# A minibinder against Fumarase E

Target, Fumarase E from Gammaproteobacteria (possibly one domain): MATLTEDDVLEQLDAQDNLFSFMKTAHTILLQGIRQFLPSLFVDNDEEIVEYAVKPLLAQSGPLDDIDVALRLIYALGKMDKWLYADITHFSQFWHYLNEQDETPGFADDMTWDFISNVNSITRNAMLYDALKAMKFADFSVWSEARFSGMVKTALTLAVTTTLKELTP

Starting binder: SDPEEAAERARVGVEALDELSATQSDPDTLLLLRILRAIIRAKLSDESKRRLAPLGALVAAGQYEEAERYLAREERRQARVEAQ

In silico complex, binder last:
């Protein structure tokens, strides 16, 4: 299983031209990052228990191959901040919501704004969030929807890369 | 340095594993999930971690019945310690 680099993540997310495919790709990337991080939680346990009891549970398509369960384990065993836990949970919830819909919003739609305005890694970045708000609430004759969509995509990309950096062992 | 937060975090993980176990039917998978549950409960205790170590060898040897018996004794010990 290849290790994700920041360049790989940026390229994969940039290639997505709609919100649905972007959020699907982001979900997959986050799950892969979590899978790669999980074994580091057990380094202070006996090697045989890790190899024969823990690792079989961590296998792809195994019982722990669920982002919600994995997050609660990282929270329980690691030192994951509550804001990071909330962000990854929020990303997963939004993806599952989109995956259940017949029609999905675009990057510039109000539903997507509601999502990003509750993502801590975005709202805590004052420079980024202030720029997003300025575009969102400006007279649209000054800014094209395409420019706003690009900014939203950039913000979501930064949220994913910020999250992955916190999951690096 | 914050035992109350550590206990709360452990409870979140134990609840997640209990929920997951309720959806599983394979006895070997359920045993491994119980072992992981015990690891979470032993996080703050080097002695408890050492007491879990024999489970690795038992599972590696395919001795799942013996591993289950050993784990059941350790689970009772963890419960007594936590009740204190």
């Amino acid at each position: 299983m290849a290790t994700l680099t920041e360049d790989d993540v940026l390229e994969q997310l940039d290639a997505q031209d709609n919100l649905f495919s972007f959020m699907k790709t982001a979900h997959t990337i986050l799950l892969q990052g979590i899978r790669q991080f999980l074994p580091s939680l057990f380094v202070d346990n006996d090697e045989e228990i890790v190899e024969y009891a823990v690792k079989p549970l961590l296998a792809q398509s195994g019982p722990l191959d669920d982002i919600d369960v994995a997050l609660r384990l990282i929270y329980a065993l690691g030192k994951m901040d509550k804001w990071l836990y909330a962000d990854i949970t929020h990303f997963s919830q939004f993806w599952h919501y989109l995956n259940e819909q017949d029609e999905t919003p675009g990057f510039a739609d109000d539903m997507t704004w509601d999502f990003i305005s509750n993502v801590n890694s975005i709202t805590r970045n004052a420079m980024l969030y202030d720029a997003l708000k300025a575009m969102k609430f400006a007279d649209f004759s000054v800014w094209s929807e395409a420019r706003f969509s690009g900014m939203v995509k950039t913000a979501l990309t930064l949220a994913v890369t910020t999250t992955l950096k916190e999951l690096t062992p | 340095s914050d035992p109350e937060e550590a206990a709360e975090r452990a409870r979140v993980g134990v609840e997640a594993l209990d929920e997951l176990s309720a959806t599983q039917s394979d006895p070997d998978t359920l045993l491994l999930l119980r072992i992981l549950r015990a690891i979470i409960r032993a996080k703050l205790s080097d002695e408890s971690k050492r007491r879990l170590a024999p489970l690795g060898a038992l599972v590696a040897a395919g001795q799942y019945e013996e591993a289950e018996r050993y784990l059941a004794r350790e689970e009772r010990r963890q419960a007594r310690v936590e009740a204190q």

The target site is largely helical. Its hydrophobic middle includes Phe42, Ile49, Leu57, Leu73 and Leu77, with Glu48 and Tyr52 on one flank and Arg72, Tyr75 and Lys82 on the other. Binder helix 2 covers the middle, helix 1 the Arg72 flank and helix 3 the Tyr52 flank.

All structures and binding changes here are computed, not measured at the bench. Each candidate is built from and compared with the baseline, the best design so far. Mutations are always in the binder, and the partners named for them are target residues.

## The rim and the hydrophobic middle

The first candidate changes glutamate 19, glutamine 24 and leucine 33 to alanine, and valine 59 to phenylalanine. Glu19 forms a salt bridge with Arg72, Gln24 grazes Pro63, Leu33 rests on Leu57, and Val59 on Tyr52. The combination is predicted to impair binding. Phe59 adds Ile49, but the alanines make no lasting contact and helix 2 loses Phe42 and Leu77, suggesting poorer central packing.

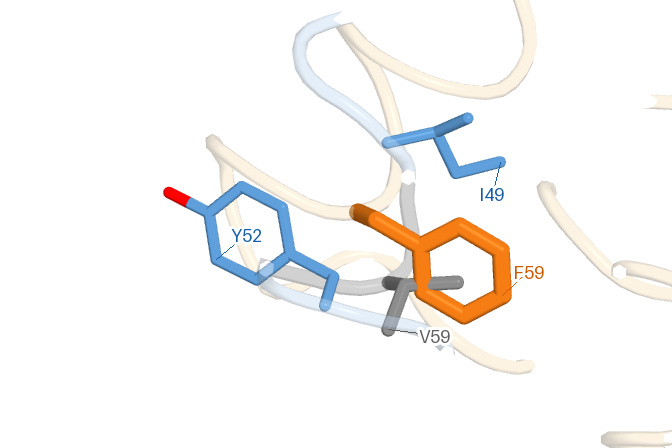
Valine 59 to phenylalanine near target Ile49 and Tyr52, with the old binder overlaid on the new pose (old side chain gray, new orange, target blue). Only one of the repeated predictions is pictured each time, with dashes for its possible hydrogen bonds; the discussion ignores those that don't recur across predictions.

Next come leucine 32 to asparagine and valine 59 to leucine. Leu32 lies against Ala53, Pro56 and Leu57, and Val59 against Tyr52. This pair is predicted to improve binding and becomes the baseline. Asn32 gives up Pro56, Leu59 keeps Tyr52, and binder Leu36 gains Leu73. The helices may sit better, though neither mutation can be credited alone.

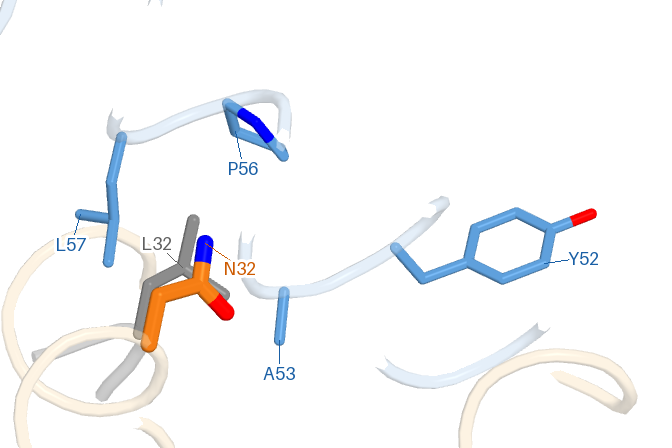
Leucine 32 to asparagine beside target Ala53, Pro56 and Leu57.

Another candidate combines leucine 36 to tyrosine, isoleucine 39 to leucine, lysine 43 to serine and leucine 59 to phenylalanine. Leu36 contacts Phe42, Leu57 and Leu73; the others touch Ile49, Leu77 and Tyr52, respectively. By the model, it is far less likely to bind. Most contacts persist, although Ser43 hardly reaches Leu77. Tyrosine's hydroxyl may suit the oily middle poorly.

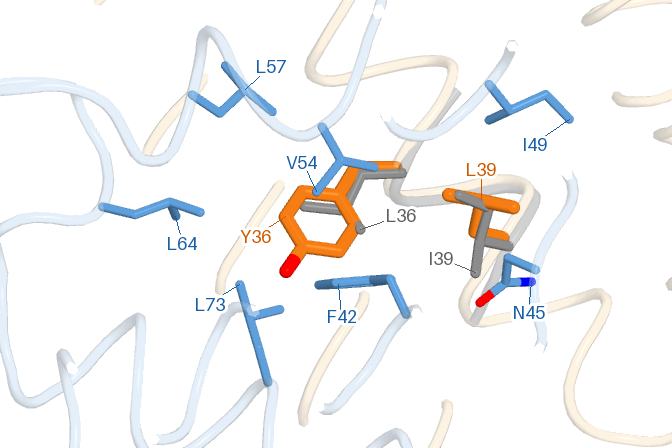
Leucine 36 to tyrosine and isoleucine 39 to leucine among target Phe42, Ile49, Leu57 and Leu73.

## Helix 1 and the central patch

Glutamate 19 to lysine reverses the charge facing Arg72, while leucine 20 to valine shortens the side chain on Pro63. Predicted binding is essentially unchanged, and the baseline stays. The salt bridge disappears and Val20 adds Val69, so the bridge is either dispensable or offset by that packing.

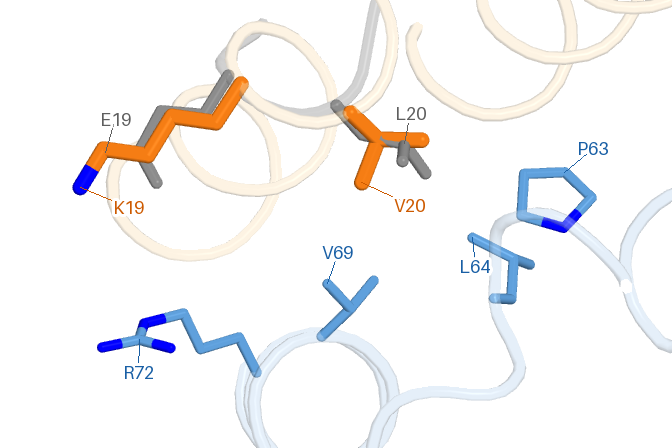
Leucine 20 to valine and glutamate 19 to lysine near target Pro63, Val69 and Arg72.

Glutamate 8 to arginine and glutamine 24 to arginine come with leucine 17 to glutamine and glutamate 19 to glutamine. Here Glu8 pairs with Lys82, Gln24 brushes Pro63, Leu17 touches Leu73, and Glu19 pairs with Arg72. The set is predicted to destabilize the complex severely. No reliable pose emerges; added positive charge near a basic flank is one plausible cause.

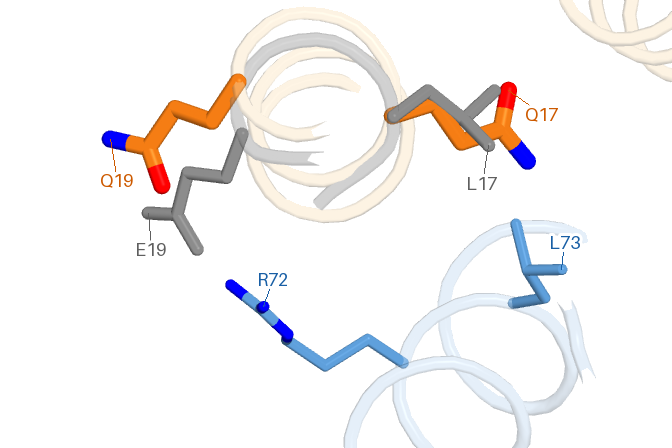
Glutamate 19 and leucine 17 to glutamine, overlaid on the earlier pose near target Arg72 and Leu73.

The next candidate carries leucine 17 to phenylalanine, leucine 36 to alanine, lysine 43 to histidine and alanine 60 to proline. Leu17 meets Leu73, Leu36 the central patch, Lys43 Leu77, and Ala60 Glu48. Binding is predicted to be greatly impaired. The other positions keep their partners, but Ala36 only skims Phe42 and Leu57, probably leaving a gap. Proline may also strain helix 3.

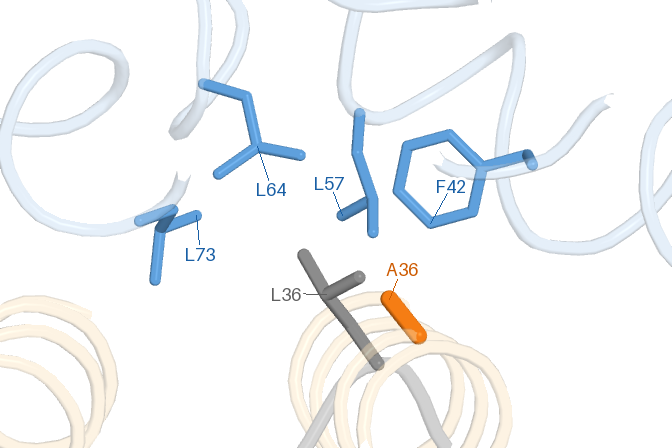
Leucine 36 to alanine facing target Phe42, Leu57, Leu64 and Leu73.

Leucine 17 to phenylalanine returns with alanine 16 to isoleucine, leucine 36 to lysine and lysine 43 to valine. The original residues contact Leu73, Arg72, the central patch and Leu77, in that order. The model finds binding much less likely and cannot place the binder with confidence. Burying lysine's charge among hydrophobic residues is a likely contributor.

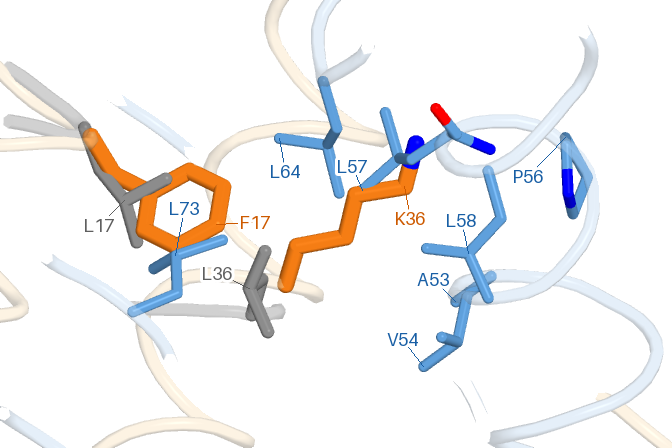
Leucine 36 to lysine and leucine 17 to phenylalanine, overlaid on the earlier pose near target Leu57 and Leu73.

## Along helix 2

Asparagine 32 to serine alters the residue on Ala53 and Leu57, and alanine 57 to tyrosine enlarges one with no regular partner. Predicted stability is about the same, so neither is kept. Ser32 hydrogen-bonds to the Ala53 backbone and Tyr57 reaches Glu48, with no evident net benefit.

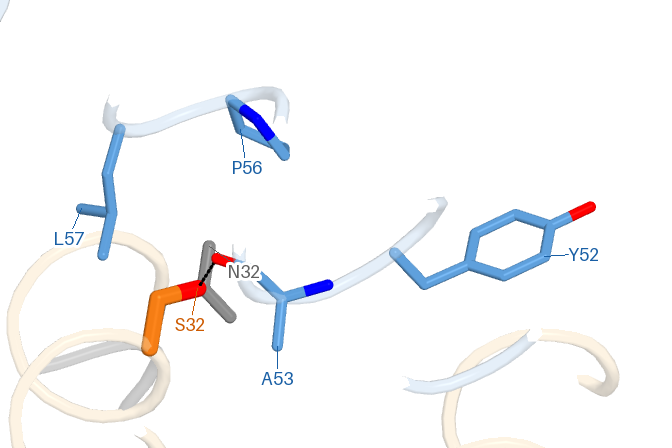
Asparagine 32 to serine beside target Ala53 and Leu57.

Isoleucine 40 to valine and lysine 43 to arginine accompany aspartate 46 to proline and glutamate 68 to arginine. Ile40 touches Ala76 and Leu77, Lys43 touches Leu77, and the other two lack persistent contacts. These mutations are predicted to stabilize the complex, and all enter the baseline. Val40 keeps Leu77, while Arg43 hydrogen-bonds to the Ala76 backbone and lies along Leu77 and Gly78. Arginine may help by capping that target helix, though its effect is not isolated.

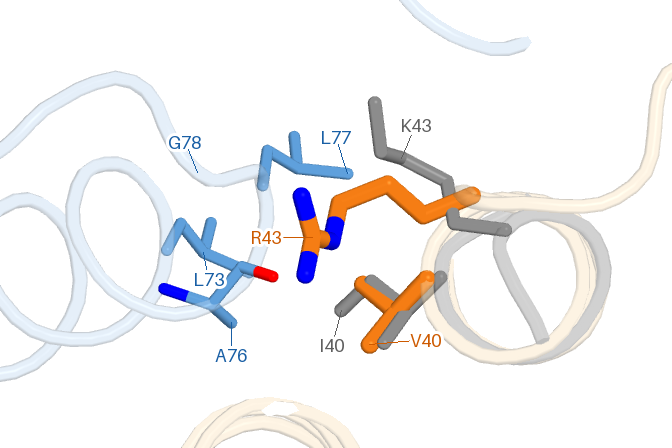
Isoleucine 40 to valine and lysine 43 to arginine by target Ala76, Leu77 and Gly78.

Isoleucine 35 to methionine is paired with isoleucine 39 to histidine. Ile35 sits on Ala53, and Ile39 lightly touches Asn45, Ile49, Val54 and Leu77. A large drop in binding is predicted. Met35 adds Tyr52 and His39 meets Phe42 and Ile49, but binder Val40 loses Leu77 and Arg43 its backbone bond. The polar ring may displace helix 2.

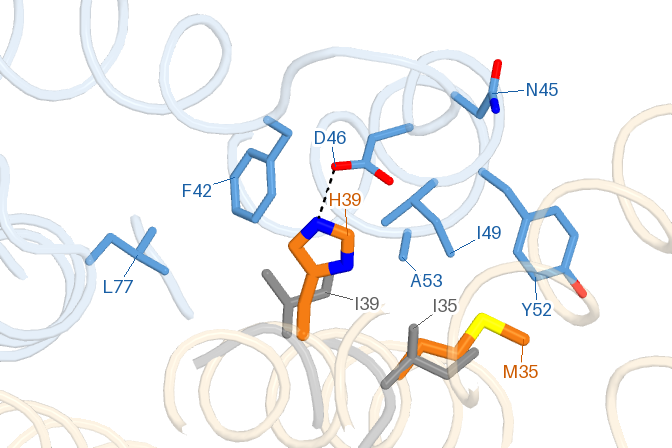
Isoleucine 39 to histidine and isoleucine 35 to methionine near target Phe42, Ile49, Tyr52 and Ala53.

## Across the three contact helices

This candidate has alanine 16 to arginine, glutamate 19 to glutamine, leucine 20 to methionine and leucine 52 to phenylalanine. Ala16 and Glu19 contact Arg72, Leu20 contacts Pro63, and Leu52 grazes Ile49. It is far less likely to bind, by the model, which finds no dependable arrangement. Arg16 could both crowd and repel target Arg72.

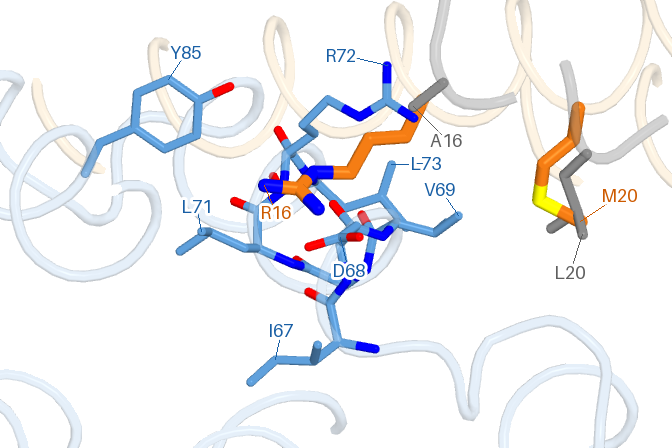
Alanine 16 to arginine and leucine 20 to methionine, overlaid on the earlier pose near target Val69 and Arg72.

Leucine 36 and arginine 43 both go to histidine, with leucine 55 to alanine and alanine 60 to isoleucine. Leu36 now contacts Phe42, Leu57 and Leu64, Arg43 bonds to Ala76, Leu55 touches Ile49, and Ala60 meets Glu48 and Tyr52. The complex is predicted to be strongly destabilized. Its pose is uncertain, but histidine plausibly matches neither leucine's hydrophobicity nor arginine's reach.

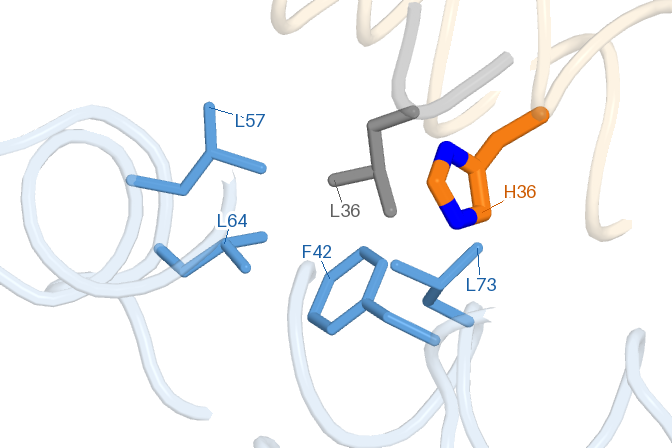
Leucine 36 to histidine with target Phe42, Leu57, Leu64 and Leu73.

Arginine 9 to lysine comes with alanine 16 to lysine. Arg9 lies against Tyr75 and Ala76 and hydrogen-bonds to the Tyr75 and Met80 backbones, while Ala16 faces Arg72. The pair is predicted to impair binding sharply. No convincing pose is found. Lysine may fail to reproduce arginine's spread of hydrogen bonds, and position 16 may lack room.

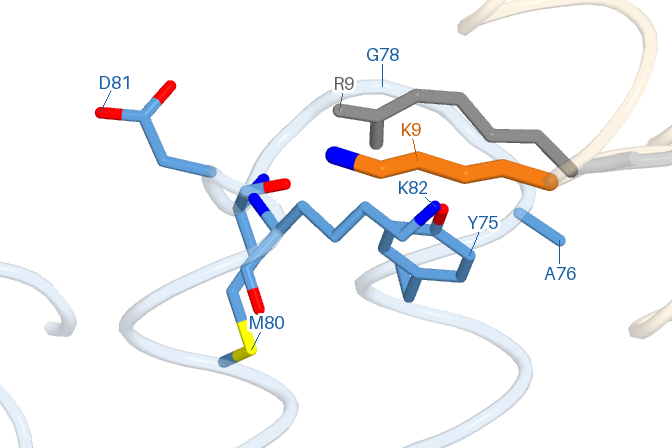
Arginine 9 to lysine, overlaid on the earlier pose beside target Tyr75, Ala76 and Met80.

Asparagine 32 to serine reappears with valine 40 to phenylalanine, leucine 52 to tyrosine and glycine 56 to tyrosine. Asn32 touches Ala53 and Leu57, Val40 touches Leu77, and Leu52 and Gly56 brush Ile49. Predicted binding falls steeply. Phe40 adds Leu73 and Ala76, but Ser32 loses Leu57 and binder Leu36 loses Phe42 and Leu64. The new rings may prop the surfaces apart.

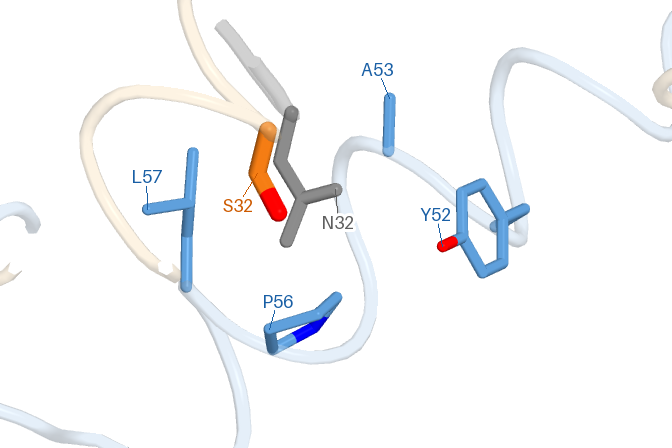
Asparagine 32 to serine near target Tyr52, Ala53 and Leu57.

## The Tyr75 and Ile49 flanks

Arginine 9 to lysine, at the residue bonded to Tyr75 and Met80, is now joined by isoleucine 39 to aspartate, near Asn45 and Ile49. By the model, binding becomes much less likely. Lys9 keeps its packing without the backbone bonds. Asp39 hydrogen-bonds to Asn45, as does binder Arg43, which leaves Ala76. Lost backbone anchoring may explain the result.

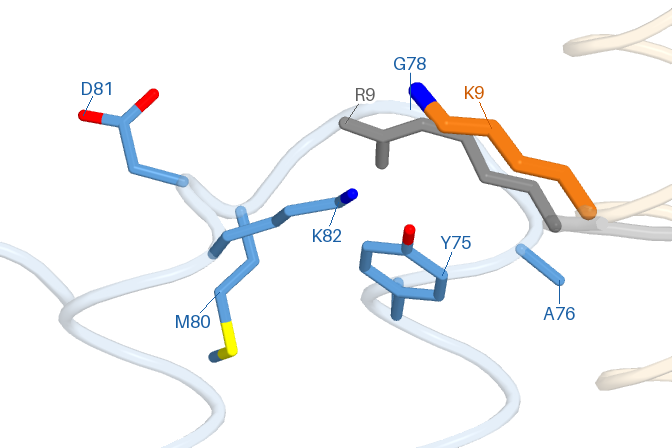
Arginine 9 to lysine facing target Tyr75, Ala76 and Met80.

Glutamate 8 to glutamine is combined with leucine 17 and glutamate 19 to tyrosine, and alanine 53 to valine. Glu8 bonds to Tyr75 and Lys82; the others contact Leu73, Arg72 and Asp46, respectively. This is predicted to destabilize the complex greatly. Gln8 keeps Tyr75 and Tyr19 finds Val69, but both salt bridges go, and Tyr17 and Val53 lose contact. The losses probably add up.

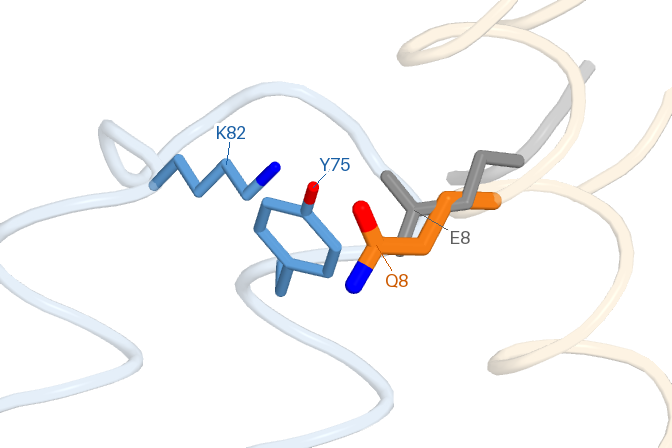
Glutamate 8 to glutamine beside target Tyr75 and Lys82.

Glutamate 8 to aspartate and arginine 9 to glutamate alter the residues bonded to Tyr75, Met80 and Lys82. They come with leucine 52 to phenylalanine near Ile49, and alanine 60 to leucine against Glu48 and Tyr52. Binding is predicted to suffer heavily. Phe52 meets Ile49 and Leu60 keeps Tyr52, but Asp8 seems too short to reach its partners, and glutamate cannot donate arginine's hydrogen bonds.

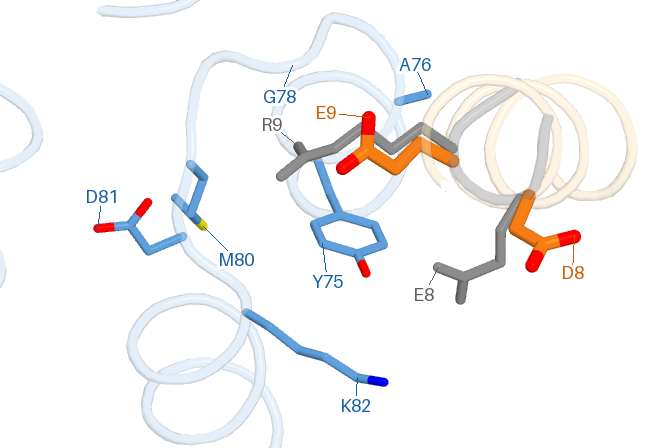
Arginine 9 to glutamate and glutamate 8 to aspartate near target Tyr75, Met80 and Lys82.

Alanine 6 to glutamate changes a residue with no lasting contact, and glycine 56 to alanine adds a methyl group beside Asp46, Glu48 and Ile49. The model sees little difference in binding, and the baseline stands. Ala56 settles against Asp46 and Ile49, perhaps offset by binder Val40 losing Leu77 and Leu55 losing Ile49.

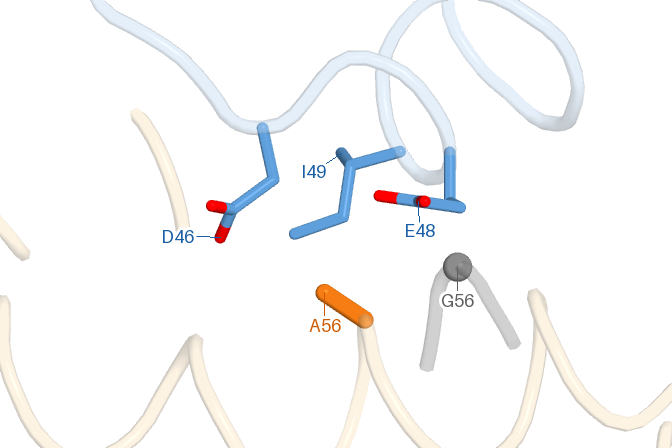
Glycine 56 to alanine beside target Asp46, Glu48 and Ile49.

## The whole interface

The best design carries Asn32, Val40, Arg43, Pro46, Leu59 and Arg68. It has a confidently modelled interface and is predicted to bind better than the start.

Final binder: SDPEEAAERARVGVEALDELSATQSDPDTLLNLRILRAIVRARLSPESKRRLAPLGALLAAGQYEEARRYLAREERRQARVEAQ

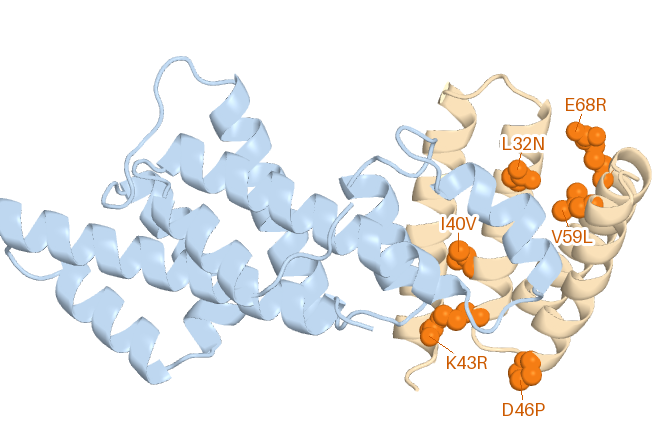
The final complex, with the target pale blue, the binder pale orange and side chains changed from the start as orange spheres.

Because mutations come in groups, preferences at single positions are inferences. The predictions favor a hydrophobic center, with binder Leu36 against target Phe42, Leu57 and Leu64, supported by Leu17, Ile39 and Val40. They also favor binder Arg9 and Arg43 bonding to the target backbone around Tyr75, Ala76 and Met80, and Glu8 reaching Tyr75 and Lys82. Binder position 32 accepts a small polar residue, leucine at 59 suits target Tyr52, and the Glu19 salt bridge appears negotiable.

The predictions argue against polar, charged or undersized residues at binder position 36, polar ones at 39, enlarging Ala16, replacing Arg9 even with lysine, and crowding the interface with aromatic rings.